# Reshaping a nanobody against EthD

The nanobody covers a patch of EthD, the ethyl tert-butyl ether degradation protein from Microbacteriaceae, where two helical stretches lie near a strand. The surface mixes greasy methionine, valine and leucine side chains with polar ones, including a histidine and a glutamine. All structures and binding outcomes here come from computation, and none has been measured.

Target sequence: MNAGVPTGEVIIAFLNAVEGKEDEFNQWYTEQHLPEVVRLDGILAARRYALPAALRGHLPYSYATIYEIEGSAAEAMQRIHTAEYESHSDALDVSSMLMSPFEPFGVAVLPR

Starting nanobody: QVQLQESGGGLVQAGGSLRLSCAASGTIDYIFATGWYRQAPGKEREFVAAIIVNGSTLYADSVKGRFTISRDNAKNTVYLQMNSLKPEDTAVYYCAVSLVLTFNERLFAYWGQGTQVTVSS

Folding the sequences together gives this model.
């Protein structure tokens, strides 16, 4: 087992907040939404990333999330989007959202 | 390997309604977004409406309030209800699907053959 290195499929999401709602988006997504998502079957972990402030506006996304999956990432993506959540927010800009499954390509490469 | 079949096009008077259908077959478990696009003669293809698997929708400004996109998962079919039709809506309407969760047209991999909608004044 490679601690801290994913060995299965992943989901990579690219996200923006609705203009003017970034604090609301980040608070909801981190504190309420992702805790519900990681309790779904097949979701091993989720980690958020933000585009460094100096780069914002130069790429079409300001945030990313990597989900570590057990089993099929396509099936996990279906569960993420069909689950009933307790928390909701309209601060996520759905119109620019991109989520895609990825499969392992080769073996993990570790430093020695 | 997704096949798409549009239906429901035709001739209608201005102010009338039509309902388009897009039936999907093949490896449909990977369809995360379905969109409608249209192309009038001499014009570029333009976005009309899209729906993703969680039910979220997006509409072009020119159709908002008049058109409604919806999905029937049991039939693997997406509908476009078109009300208050105008001559400017005359076009070939195409459905398309993405195998990733997106509204970005460039990532829509499979396209139907199109269905003609003609709105007479």
């Amino acid at each position: 087992m490679n601690a801290g290195v994913p060995t299965g499929e992943v989901i990579i999401a690219f996200l923006n907040a609705v203009e003017g709602k970034e604090d609301e988006f980040n608070q909801w997504y981190t504190e309420q939404h992702l805790p519900e998502v990681v309790r779904l079957d097949g979701i091993l972990a989720a980690r958020r990333y933000a585009l460094p402030a100096a780069l914002r506006g130069h790429l079409p996304y300001s945030y990313a999330t990597i989900y570590e999956i057990e089993g099929s990432a396509a099936e996990a993506m279906q569960r993420i989007h069909t689950a009933e959540y307790e928390s909701h927010s309209d601060a996520l800009d759905v119109s620019s959202m991109l989520m895609s499954p990825f499969e392992p390509f080769g073996v993990a490469v570790l430093p020695r | 390997q997704v096949q798409l079949q549009e239906s429901g096009g035709g001739l209608v008077q201005a102010g009338g309604s039509l309902r388009l259908s897009c039936a999907a077959s093949g490896t449909i478990d990977y369809i995360f977004a379905t969109g409608w696009y249209r192309q009038a003669p001499g014009k570029e293809r333009e976005f009309v409406a899209a729906i993703i698997v969680n039910g979220s929708t997006l509409y072009a400004d020119s159709v908002k309030g008049r058109f409604t996109i919806s999905r029937d998962n049991a039939k693997n079919t997406v509908y476009l209800q078109m009300n208050s039709l105008k001559p400017e809506d005359t076009a070939v309407y195409y459905c398309a699907v993405s195998l990733v969760l997106t509204f970005n047209e460039r990532l829509f991999a499979y396209w139907g053959q199109g269905t003609q909608v003609t709105v007479s004044s």

Residues are numbered sequentially along each chain, without an antibody numbering scheme. The target's helices supply A74, E75, M77, Q78, H81, T82, V94 and S95. Its loop residue M97 leads into the strand residues L98, M99 and S100.

At the start, the binder's CDR1 loop lies against target A74, M77 and Q78, while CDR2 meets H81 and S95. CDR3 follows the strand and also reaches target H81, V94 and S95. Every replacement is in the binder, and each step starts from, and is compared with, the best design so far.

## Step 1: F32V and N54K

What happens with valine in CDR1 and lysine in CDR2?

Prediction: F32V with N54K is predicted to weaken binding greatly. Binder F32 rests against target A74, M77 and Q78, and N54 against target H81. The variant cannot be placed reliably, but valine may be too short to cover the helix as the ring does. The starting design stays.

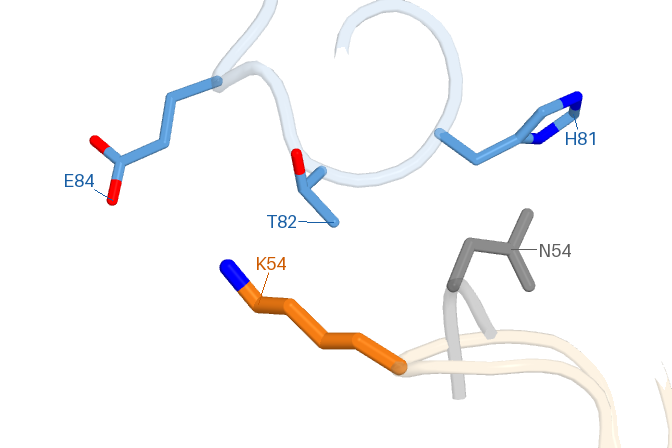
N54K laid onto the earlier pose near target H81, T82 and E84, with the old side chain gray, the new one orange and target residues blue. Dashes in these pictures mark polar contacts in a single prediction; the text counts only contacts that most of the models share.

## Step 2: L101Y and T102I

How do two larger CDR3 side chains fare?

Prediction: With L101Y and T102I, predicted affinity falls steeply, and neither is kept. Binder L101 nestles among target H81, M97 and M99, its backbone hydrogen-bonded to that of M99, while T102 only grazes the target. No dependable pose emerges; tyrosine may not fit the leucine's space.

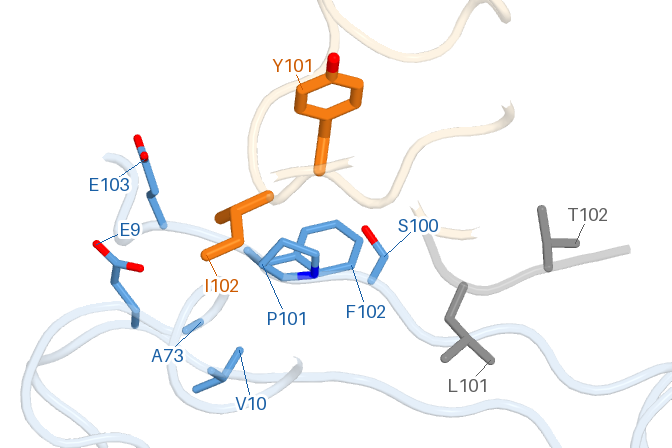
L101Y and T102I laid onto the earlier pose, with target residues including S100, P101 and F102.

## Step 3: D29E and V53A

What comes of a longer acid and a smaller hydrophobe?

Prediction: D29E and V53A are predicted to diminish binding and are dropped. Binder D29 hardly reaches target Q78, whereas V53 leans on target H81. Alanine would offer that ring less surface, though the variant's placement is uncertain.

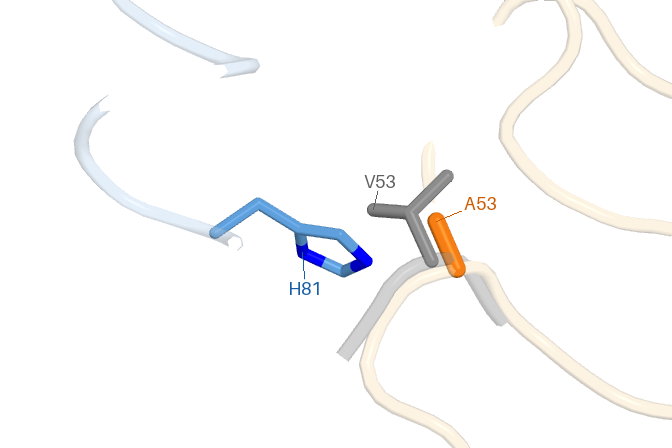
V53A beside target H81.

## Step 4: S56I and F103A

What if CDR2 gains bulk while CDR3 gives some up?

Prediction: Predicted affinity decreases with S56I and F103A, so the starting design remains. Binder F103 covers target V94 and S95, while binder S56 just brushes V94. The new contacts are unclear, but isoleucine may not make up for the missing ring.

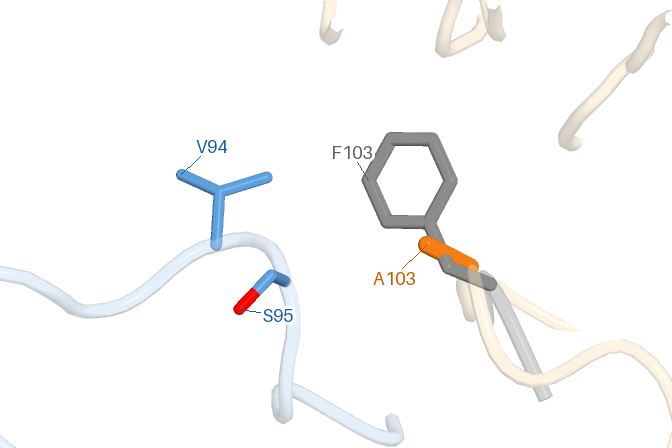
F103A beside target V94 and S95.

## Step 5: Y30Q and N54S

How does the design respond to smaller polar residues?

Prediction: Y30Q and N54S are predicted to boost binding greatly, and both carry forward. Binder Q30 gives up the tyrosine's contact with target A74, while S54 stays against target H81. The backbone of binder I31 gains a hydrogen bond to target Q78. Smaller side chains may let the loops settle against the helix, but neither replacement can be credited alone.

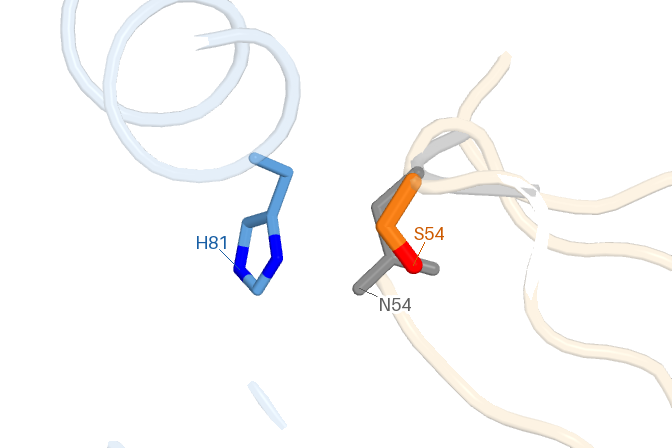
N54S next to target H81.

## Step 6: S56Y and L107F

What do two added aromatic rings do?

Prediction: With S56Y and L107F, predicted affinity rises, making this the best design so far. Binder Y56 lies against target V94, which serine scarcely reaches, and F107 keeps the leucine's contact with target L98. Broad rings plausibly bury more of these nonpolar side chains.

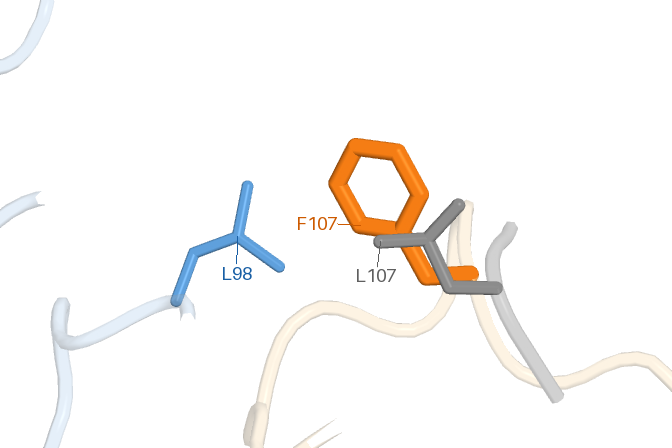
L107F next to target L98.

## Step 7: Y56T and L58Y

What if the tyrosine moves along CDR2?

Prediction: Y56T with L58Y is predicted to diminish binding sharply and is set aside. Binder T56 loses hold of target V94, and position 58 shifts from target S95 to V94. Binder F32 trades target Q78 for H81, and S54 gains target T82. Reaching V94 from another position seems a poor substitute for the earlier arrangement.

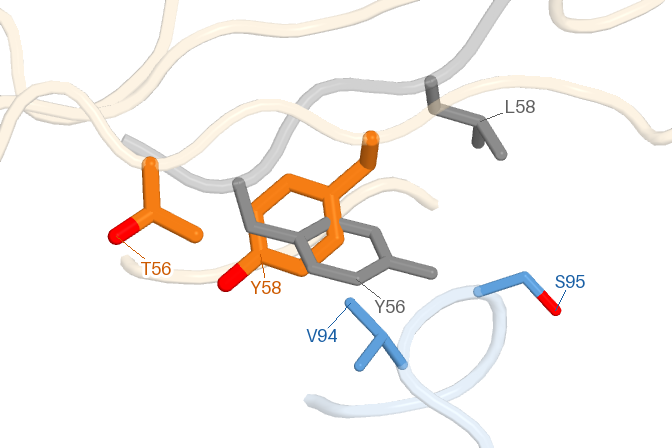
L58Y and Y56T with target V94 and S95.

## Step 8: Y56L and L101M

How do leucine in CDR2 and methionine in CDR3 perform?

Prediction: Y56L and L101M bring a large decrease in predicted affinity and are not retained. Binder L56 only skims target V94. Binder M101 preserves the leucine's contacts and backbone hydrogen bond, adding target M77. The cost may lie in poorer cover of V94, methionine's greater flexibility, or both.

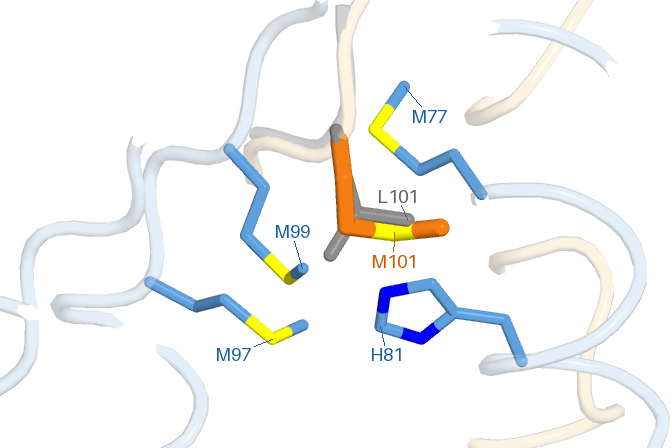
L101M among target M77, H81, M97 and M99.

## Step 9: S54H and L58S

What follows when one CDR2 residue grows and another shrinks?

Prediction: S54H and L58S are predicted to weaken binding markedly, so both are dropped. Binder H54 still meets target H81, but S58 loses the leucine's contact with target S95. Serine may be too short there, and histidine may crowd its own site.

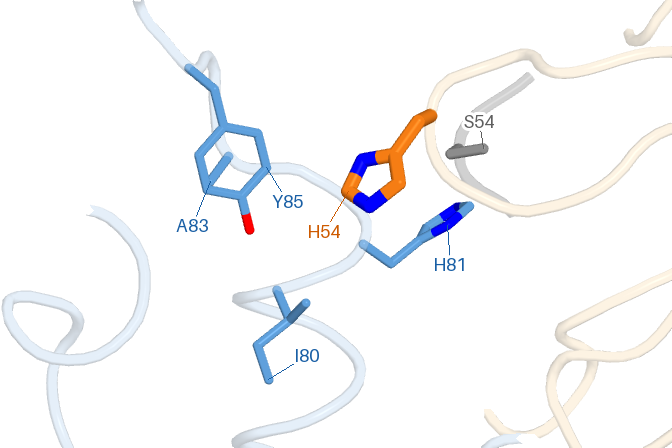
S54H near target I80, H81, A83 and Y85.

## Step 10: Q30Y and V53I

What does restoring tyrosine do alongside a longer CDR2 hydrophobe?

Prediction: Q30Y and V53I are predicted to strengthen binding, and both join the best design so far. Where glutamine has no lasting contact, binder Y30 spans target A74, E75 and Q78. Binder I53 keeps target H81 and adds Q78. Fuller cover of the helix is a likely explanation, which suggests that removing tyrosine need not be what helps in step 5.

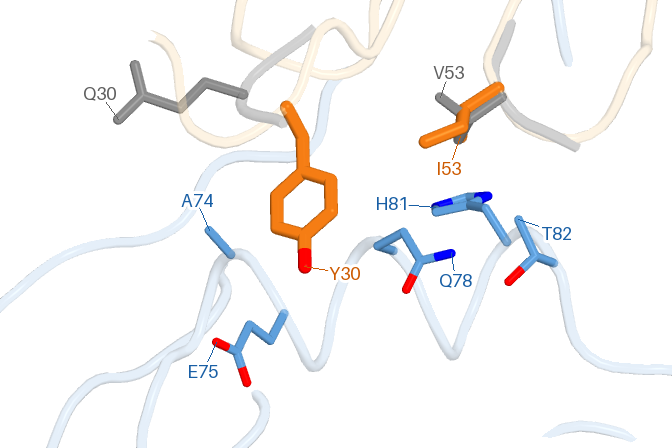
V53I and Q30Y with target A74, E75, Q78, H81 and T82.

## Step 11: S54Q and L101H

How do glutamine and histidine fare near target H81?

Prediction: Predicted affinity falls heavily with S54Q and L101H, and neither carries forward. Binder S54 and L101 both touch target H81, but the variant has no trustworthy pose. A polar ring may be ill suited to the space beside target M97 and M99.

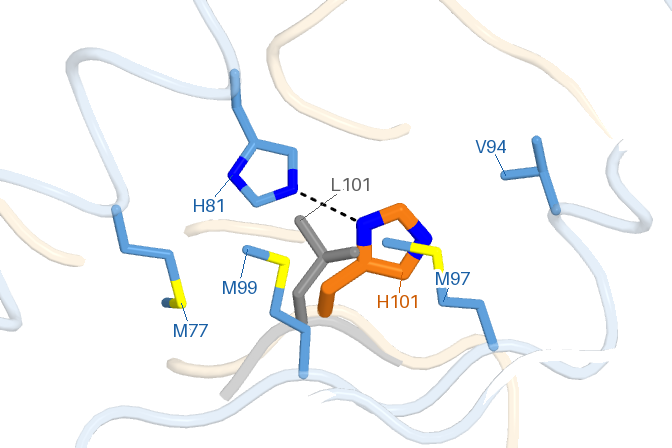
L101H with target M77, H81, V94, M97 and M99.

## Step 12: I52Y and F103W

What is the effect of more bulk around target V94?

Prediction: I52Y and F103W are predicted to diminish binding severely and are discarded. Beforehand, binder I52 grazes target V94, and F103 sits on target V94 and S95. With binder Y56 already there, larger rings may overcrowd the site, though no reliable pose confirms this.

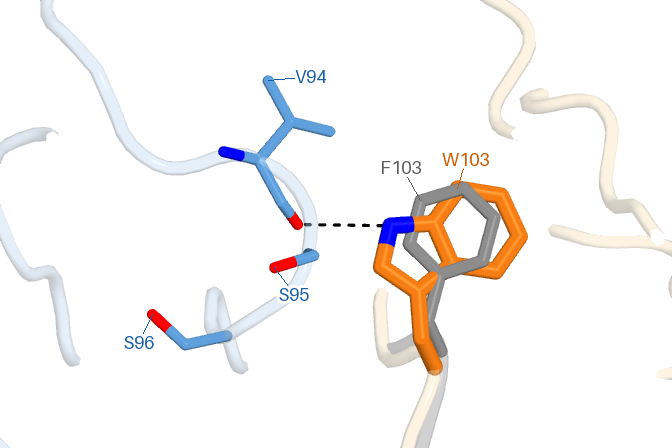
F103W near target V94, S95 and S96.

## Step 13: F32W and Y56V

What if one ring is enlarged and another removed?

Prediction: With F32W and Y56V, predicted affinity decreases greatly, leaving the best design so far unchanged. Binder W32 keeps target M77 but swaps Q78 for A74, and V56 still touches target V94. Binder V100 gains target L98, L101 gains target M77, and T102 hydrogen-bonds to the target's M97 backbone. These contacts do not readily explain the loss.

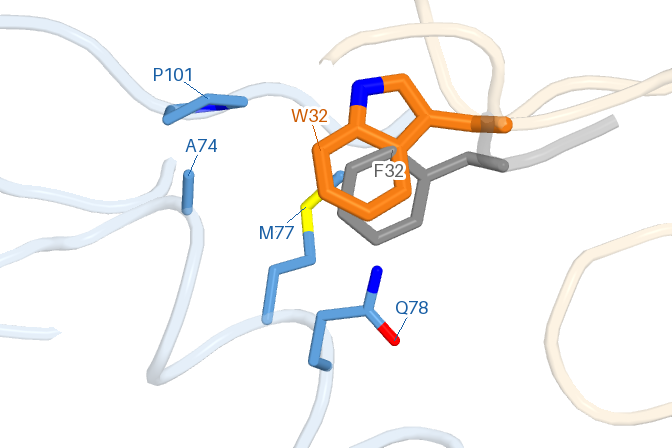
F32W with target A74, M77, Q78 and P101.

## Step 14: V100E and L101Y

How does CDR3 take an acid next to a tyrosine?

Prediction: V100E with L101Y is predicted to weaken binding greatly and is not adopted. Binder V100 adjoins target S100, next to the backbone pairing between binder L101 and target M99. The variant's position is unresolved; burying a charge or a bulky ring could disrupt that pairing.

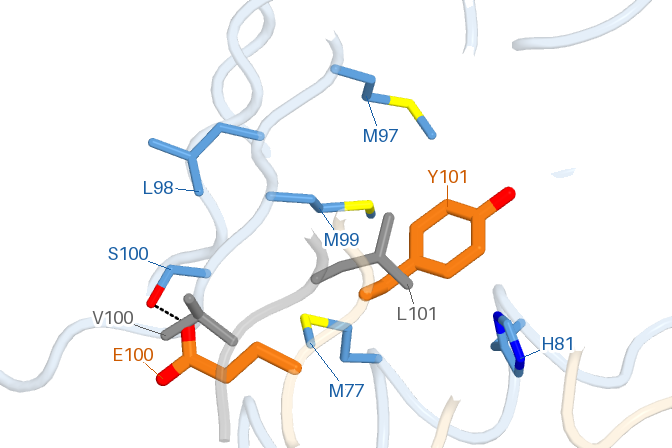
L101Y and V100E with target M77, H81 and M97 through S100.

## Step 15: S54N and L58I

What do two chemically conservative replacements do?

Prediction: S54N and L58I produce a steep fall in predicted affinity, and neither stays. Binder N54 remains against target H81, while I58 has only a glancing contact with target S95. Isoleucine's earlier branching may shorten its reach, and asparagine may fit less well than serine.

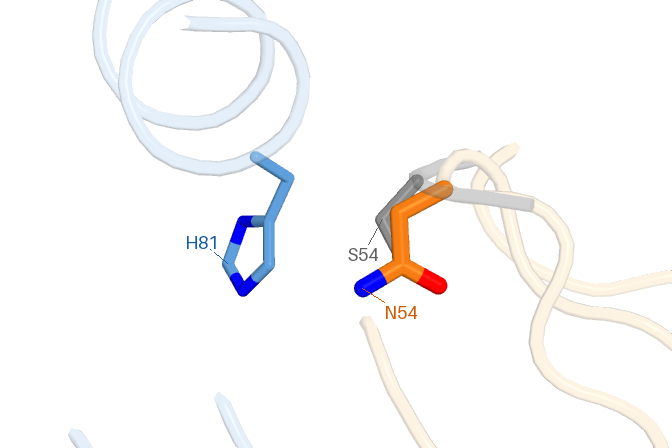
S54N beside target H81.

## Step 16: L101M and T102N

What happens when methionine is paired with asparagine in CDR3?

Prediction: L101M and T102N are predicted to diminish binding substantially and are left behind. Binder M101 retains the leucine's contacts. Where threonine hardly engages, N102 hydrogen-bonds to the target's M97 backbone and rests on its L98, and binder I53 gains target T82. The contacts leave the result unexplained, although methionine also features in the step 8 loss.

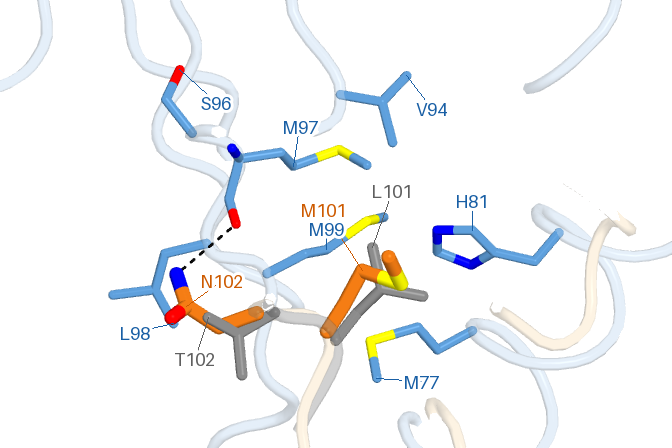
L101M and T102N with target residues including H81, M97, L98 and M99.

## Step 17: Y30E and S54D

How do two acidic side chains fare along the helix?

Prediction: With Y30E and S54D, predicted affinity falls sharply, so both are dropped. Binder E30 loses target A74 and E75 and merely brushes Q78. Binder D54 stays on target H81 and adds a hydrogen bond to it. That bond may not repay the lost ring, the cost of stripping water from an acid, or possible repulsion from target E75.

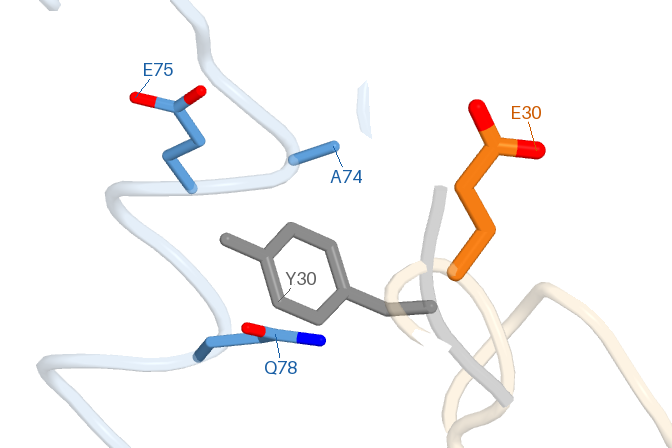
Y30E near target A74, E75 and Q78.

## Step 18: Y30W and I53V

What comes of a larger ring and a return to valine?

Prediction: Y30W and I53V are predicted to weaken binding and are not kept. Binder W30 touches only target A74, and V53 retains target H81 but loses Q78. Reduced cover of the helix would fit the reading of step 10.

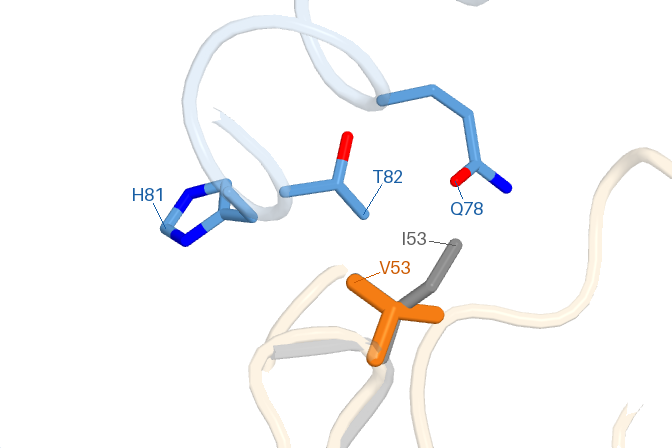
I53V with target Q78, H81 and T82.

## Step 19: V100L and T102I

What does extra hydrophobic bulk do along the strand?

Prediction: V100L and T102I give a large decrease in predicted affinity and are set aside. Binder V100 meets target S100, and T102 lightly touches target M97 and L98. The variant cannot be positioned with confidence; bulkier neighbors may unseat binder L101.

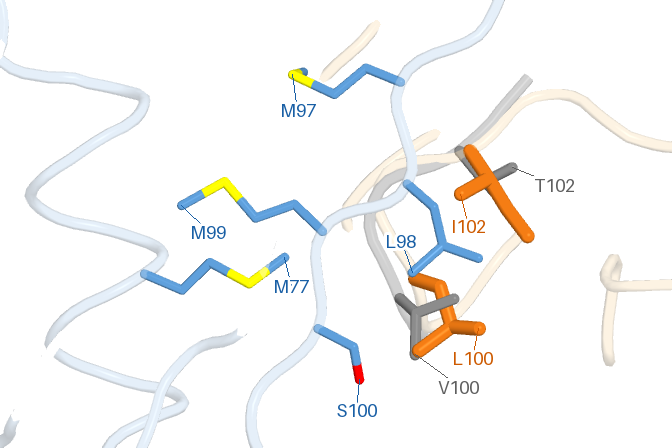
V100L and T102I with target M77 and M97 through S100.

## The final design

The best design overall comes from step 10 and carries V53I, N54S, S56Y and L107F, with Y30 restored. Its predicted affinity is far above that of the start, and its interface is modelled with confidence.

Final sequence: QVQLQESGGGLVQAGGSLRLSCAASGTIDYIFATGWYRQAPGKEREFVAAIIISGYTLYADSVKGRFTISRDNAKNTVYLQMNSLKPEDTAVYYCAVSLVLTFNERFFAYWGQGTQVTVSS

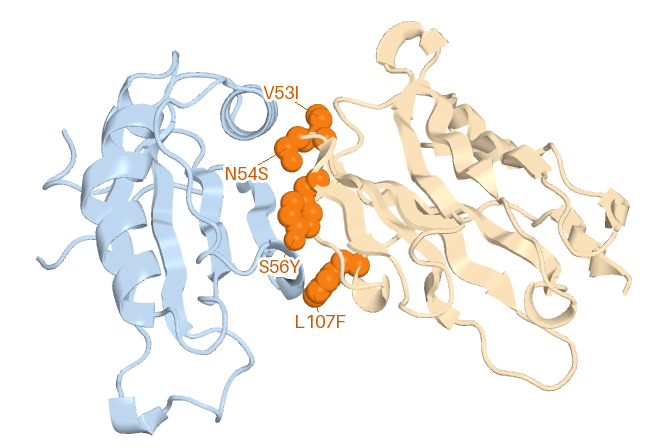
The whole final complex, with the target pale blue, the binder pale orange and side chains that differ from the start as orange spheres.

## What does this target want from a binder?

The predictions favor close-fitting, uncharged side chains, although paired replacements make each single-position preference an inference.

Along the target helix from A74 to H81, they favor aromatic binder residues Y30 and F32, a branched hydrophobe in I53 and a small serine at 54. Over target V94 and S95, they favor binder Y56, L58 and F103. At the strand, binder L101 supplies nonpolar contact and a backbone hydrogen bond to target M99, supported by a compact V100 on target S100 and an aromatic F107 on target L98.

The predictions argue against replacing binder L101, enlarging its neighbors or S54, removing the ring at 56, and resizing F32 or F103. They also disfavor the variants that add charge at the interface. Extra contacts or hydrogen bonds alone do not ensure higher predicted affinity.